# Reading the interface of a minibinder with a leucine-rich repeat domain

The surface this binder covers is largely hydrophobic: one face of a helix near the target's N-terminus, the loop and strand that follow, and a patch near the C-terminus. The target is a putative leucine-rich repeat domain, L domain-containing protein from fabids, and the binder is a helical protein of 74 residues. All structures and binding outcomes here come from prediction, not measurement.

Target sequence: MVASEFQIASILVALPKLRVLSLRCSNVLQEHLIAILDSLHDLEILNISHCLLMETLPPLPDRPPRRRVLTQIDPLILDKASRLKKFITCMRFFSCIMCQRARKDKGYMRWYRNEPGLWKEDEVNSLAP

Starting binder: NNNGGPTEASLRVKEMALRVFRSNGVPPKRVDQKYLRRMRRAVRDWEQGKISTDELVDRIAAQLKRVFEDAARQ

Each variant makes swaps in the binder and is compared with the parent sequence, the best design up to that point.

## 1. R19K and W46Y

R19K with W46Y is a probable impairment to binding. In the parent, binder Arg19 hydrogen-bonds to the backbone of target Arg24, and binder Trp46 rests against target Val2, Ala3 and Phe6. Lysine offers fewer hydrogen-bonding options and tyrosine a smaller ring, but the variant has no reliable placement in which to check either effect.

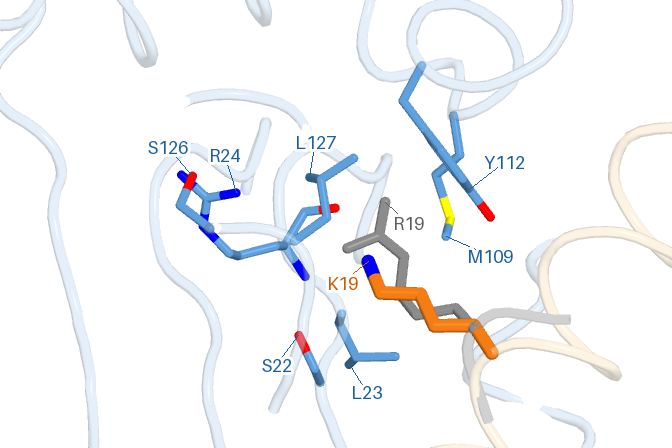
R19K near target Ser22, Arg24 and Met109, with the old side chain gray, the new one orange and target residues blue. Here and below, any dashes link polar atoms that lie close in one sampled model; the discussion ignores those that don't recur across predictions.

## 2. L11Q, S23N and T53F

Together, L11Q, S23N and T53F are predicted to destabilize the complex. Binder Leu11 starts against target Arg113, binder Ser23 touches target Val20 and hydrogen-bonds to Ser126, and binder Thr53 has no lasting partner. The variant's position is uncertain, so the cause stays open.

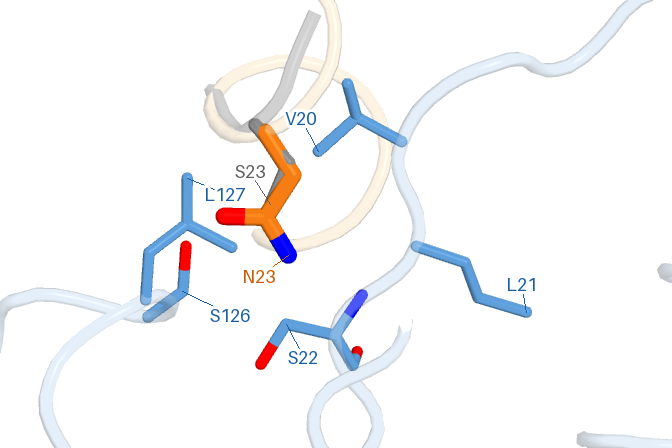
S23N, laid onto the parent's pose, near target Val20, Ser22 and Ser126.

## 3. S23N and V57R

The S23N, V57R variant is expected to bind less strongly than the parent sequence. Binder Val57 lies against target Ile11, plausibly a poor neighbor for a long, charged arginine. No dependable pose emerges, and S23N may contribute too.

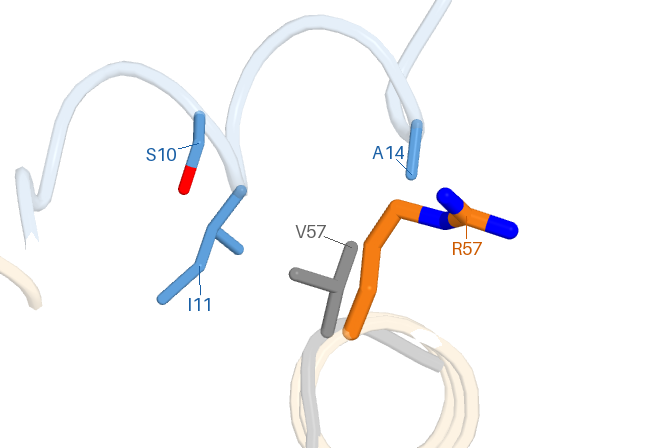
V57R, laid onto the parent's pose, near target Ser10, Ile11 and Ala14.

## 4. R19A, L64A and K65R

The binder bearing R19A, L64A and K65R is modelled as engaging the target less tightly. In the parent, binder Leu64 and Lys65 both meet target Leu15. The alanines remove nonpolar bulk at position 64 and side-chain hydrogen bonding at 19, which may explain why the variant finds no settled position.

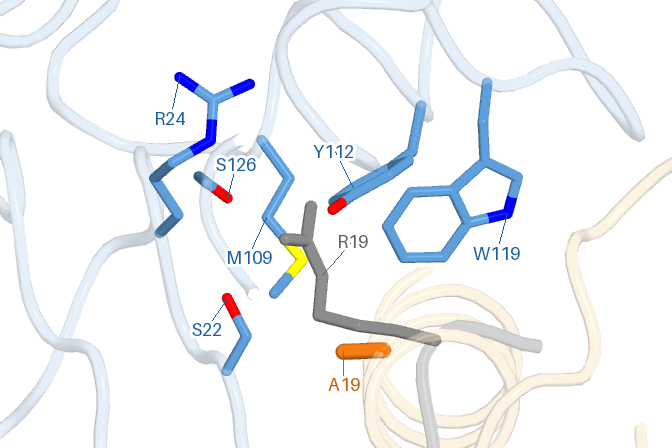
R19A near target Ser22, Arg24 and Met109.

## 5. R19Y and S23V

R19Y with S23V weakens predicted affinity. Tyrosine lacks the flexible, charged group of binder Arg19, and valine lacks the hydroxyl of binder Ser23. The bonds to target Arg24 and Ser126 could both suffer, though the variant cannot be placed with confidence.

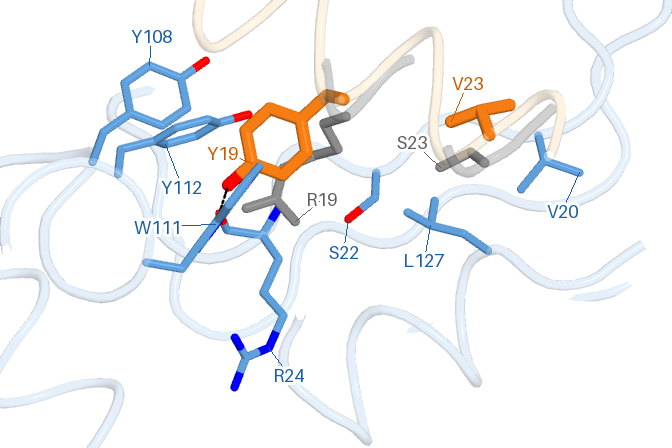
R19Y and S23V near target Val20, Ser22 and Arg24.

## 6. W46Y and K65A

The computed outcome of W46Y with K65A is a loss of binding. Alanine cannot reproduce the hydrogen bond from binder Lys65 to the backbone of target Ala14, and tyrosine may cover less of target Phe6 than tryptophan does. With the pose unresolved, these remain inferences.

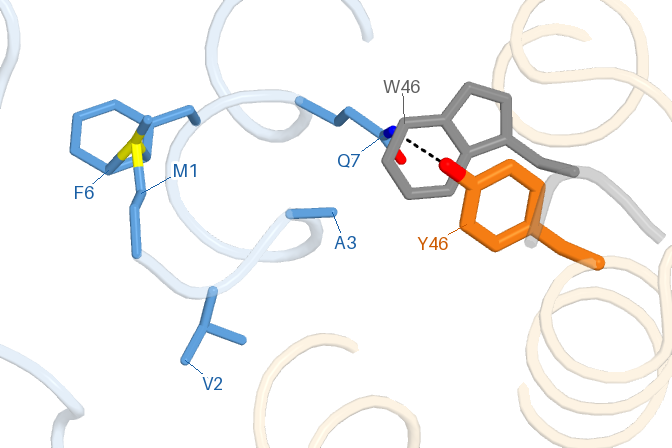
W46Y near target Val2, Ala3 and Phe6.

## 7. L11M and V57M

L11M with V57M probably impairs binding. Both swaps stay hydrophobic, but binder Met57 is longer than the valine beside target Ile11 and may fit less well. No trustworthy contacts are available to explain the result.

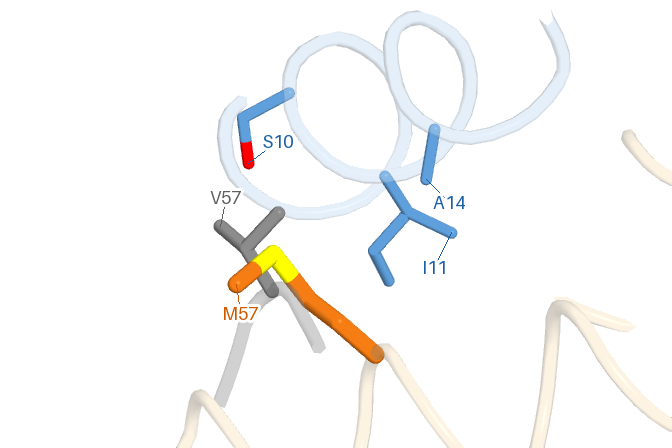
V57M near target Ser10, Ile11 and Ala14.

## 8. R22F and N24F

R22F and N24F together destabilize the modelled complex. Binder Arg22 only grazes target Val124, whereas binder Asn24 hydrogen-bonds to the backbone of target Val20. A phenyl ring cannot make that bond, a possible reason why no convincing pose appears.

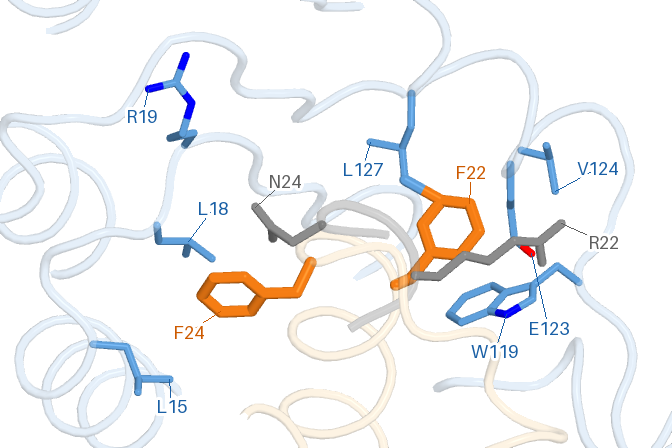
R22F and N24F near target Leu15, Leu18 and Val124.

## 9. W46F and E47D

The W46F, E47D variant is predicted to bind less strongly than the parent sequence. Binder Glu47 has no consistent partner, so the smaller ring at position 46 is the likelier cause, although aspartate also suits helices less well. The binding position is again uncertain.

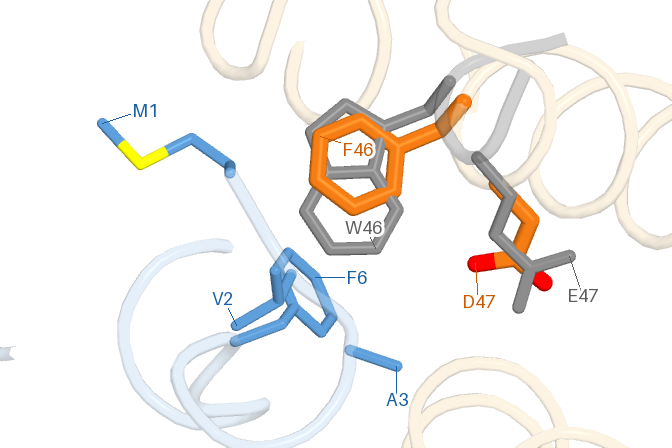
W46F and E47D, laid onto the parent's pose, near target Val2, Ala3 and Phe6.

## 10. R12M and I60V

With R12M and I60V, the binder is expected to engage the target more tightly. Binder Arg12 lies against target Tyr108; Met12 instead reaches target Val2, Ile8 and Trp111, nonpolar company that likely suits an uncharged chain. Binder Val60 keeps isoleucine's contact with target Ile11. Neither swap is tested alone, and both carry forward in the new parent.

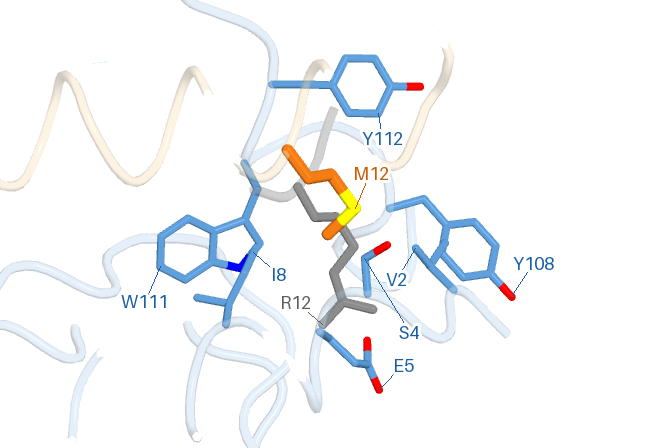
R12M near target Val2, Ile8, Tyr108 and Trp111.

## 11. T53Y, L56A and L64I

T53Y, L56A and L64I together greatly improve predicted affinity. Where binder Thr53 touches only target Gln7, Tyr53 lies against target Phe6 and Ser10 and hydrogen-bonds to Ser10 and the Gln7 backbone. Binder Ala56 meets target Phe6, which Leu56 does not steadily do in this parent, and binder Ile64 retains the contact with target Leu15.

Binder Val13, Val43 and Trp46 also gain contact with target Phe6, suggesting that a pocket closes around its ring. All three swaps carry forward.

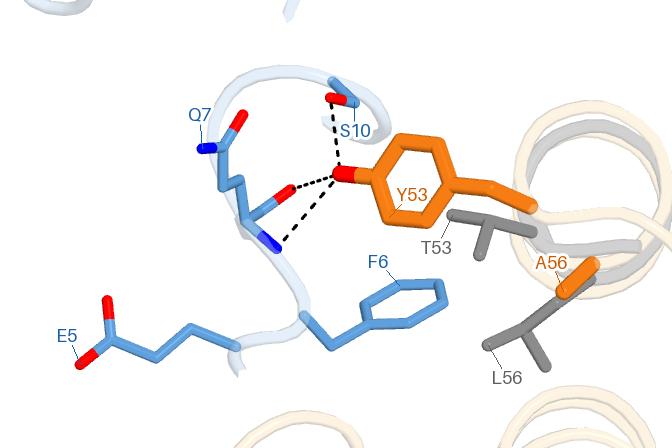
T53Y and L56A near target Phe6, Gln7 and Ser10.

## 12. V13I and V57D

The outcome of V13I with V57D is a large predicted loss of binding. Binder Val13 and Val57 both touch target Phe6 and Ile11 in the parent. Aspartate would bring charge into this oily cluster and isoleucine might crowd it, but no reliable pose survives to distinguish the two.

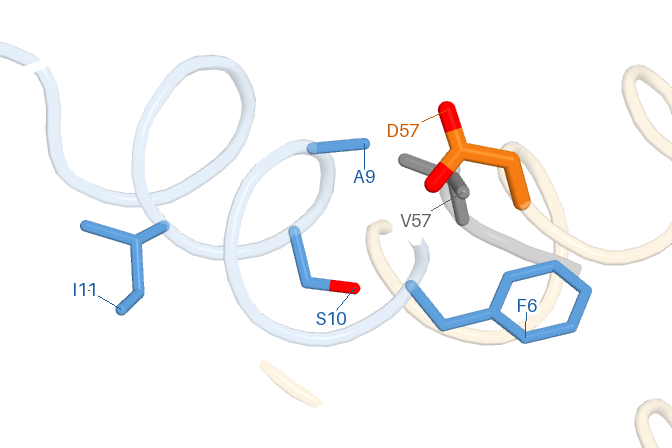
V57D near target Phe6, Ser10 and Ile11.

## 13. V13Y, R22W and Y53T

V13Y, R22W and Y53T probably impair binding severely. Binder Tyr13 keeps target Ile11 but trades Phe6 for Ile8, and binder Trp22 loses arginine's contact with target Ala128. Binder Thr53 merely touches target Gln7, without tyrosine's hydrogen bonds. Positions 13 and 53 both let go of target Phe6, a plausible source of the loss.

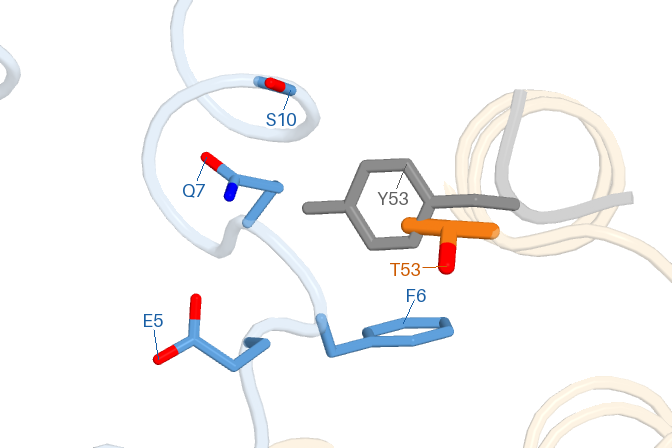
Y53T near target Phe6, Gln7 and Ser10.

## 14. L11N and K65R

L11N with K65R is computed to stabilize the complex. Binder position 11 only brushes target Tyr112 before and after, so a polar residue probably costs little. Binder Arg65 exchanges lysine's contact with target Leu15 for a hydrogen bond to the Ala14 backbone, and binder Met16 gains target Trp111. The pair shares the credit and enters the parent sequence.

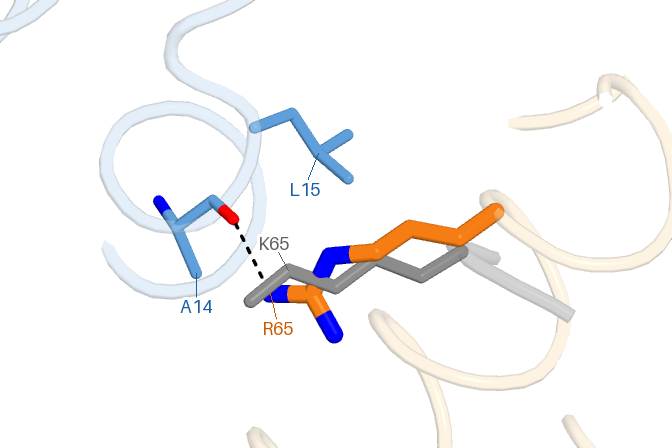
K65R near target Ala14 and Leu15.

## 15. V60A, R65K and F68V

The V60A, R65K, F68V variant is expected to bind far less strongly. Binder Ala60 still touches target Ile11, but binder Val68 no longer holds target Leu18, and binder Lys65 returns to target Leu15 without the backbone bond. Binder Met16 also loses target Trp111. New contacts with target Tyr108 and Met109 apparently cannot compensate.

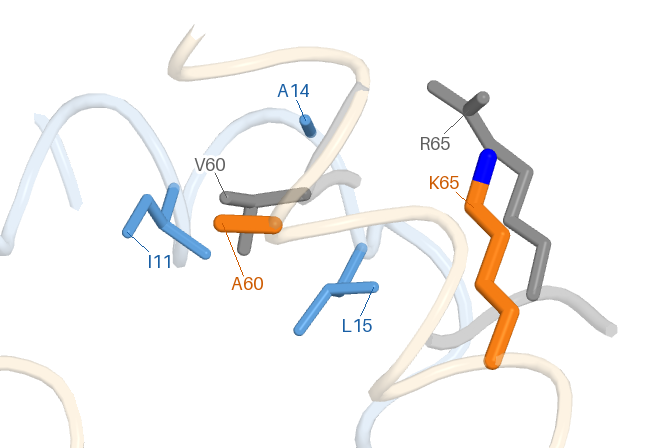
R65K and V60A near target Ile11, Ala14 and Leu15.

## 16. R19L and R65K

The binder bearing R19L and R65K engages the target much less tightly in the prediction. In the parent, binder Arg19 hydrogen-bonds to the backbones of target Ser22, Arg24 and Arg110; Leu19 instead leans on target Trp119 and Leu127. Binder Lys65 lacks the bond to target Ala14, and binder Met16 loses target Ile11. The new nonpolar contacts seem a poor substitute for backbone anchoring.

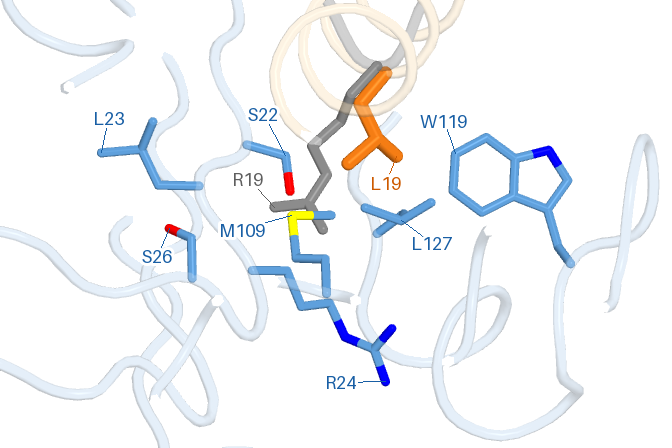
R19L near target Ser22, Arg24, Trp119 and Leu127.

## 17. M16R and Y53A

M16R with Y53A sharply weakens predicted affinity. Binder Met16 nestles among target Ile8, Ile11 and Trp111, whereas Arg16 meets target Gln7, perhaps because its charge is unwelcome in that cluster. Binder Ala53 loses tyrosine's hydrogen bonds and scarcely reaches target Phe6. The whole binder shifts, breaking its bonds to the backbones of target Ser22 and Ala14.

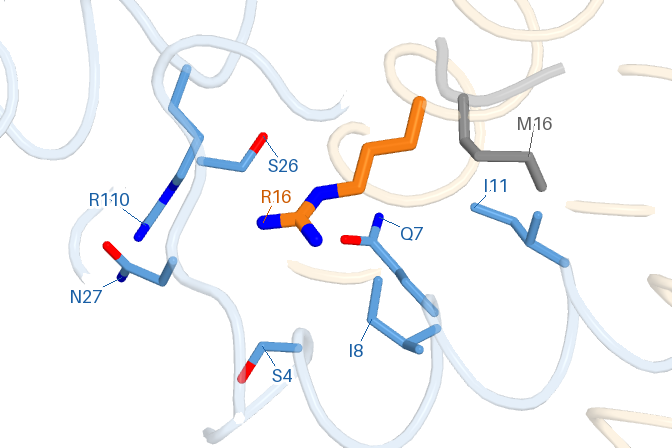
M16R near target Gln7, Ile8 and Ile11.

## What this target wants from a binder

The best design is variant 14, carrying L11N, R12M, T53Y, L56A, I60V, L64I and K65R. Its interface is confidently modelled, and it is predicted to bind far better than the start.

Final binder: NNNGGPTEASNMVKEMALRVFRSNGVPPKRVDQKYLRRMRRAVRDWEQGKISYDEAVDRVAAQIRRVFEDAARQ

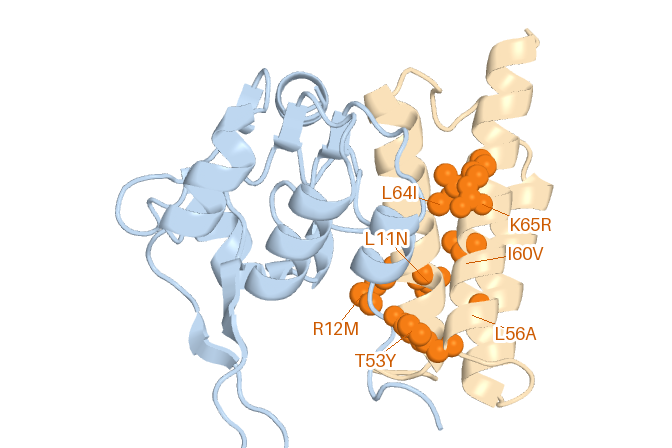
The final complex, with the target pale blue, the binder pale orange and side chains that differ from the start as orange spheres.

Since swaps always come in groups, advice on single positions is inferred. The predictions favor enclosing target Phe6 with binder Val13, Val43, Trp46, Tyr53, Val57 and a small Ala56, with the tyrosine adding hydrogen bonds. They favor flexible, nonpolar methionines at binder positions 12 and 16 against target Trp111. Binder Val60, Ile64 and Phe68 continue the hydrophobic stripe over target Ile11, Leu15 and Leu18.

The favored polar anchors grip the target's backbone: binder Arg19 at target Ser22, Arg24 and Arg110, binder Asn24 at target Val20, and binder Arg65 at target Ala14. The predictions argue against charge at binder positions 16 and 57, smaller side chains at 46 and 68, giving up the tyrosine at 53, and replacing the arginine at 19.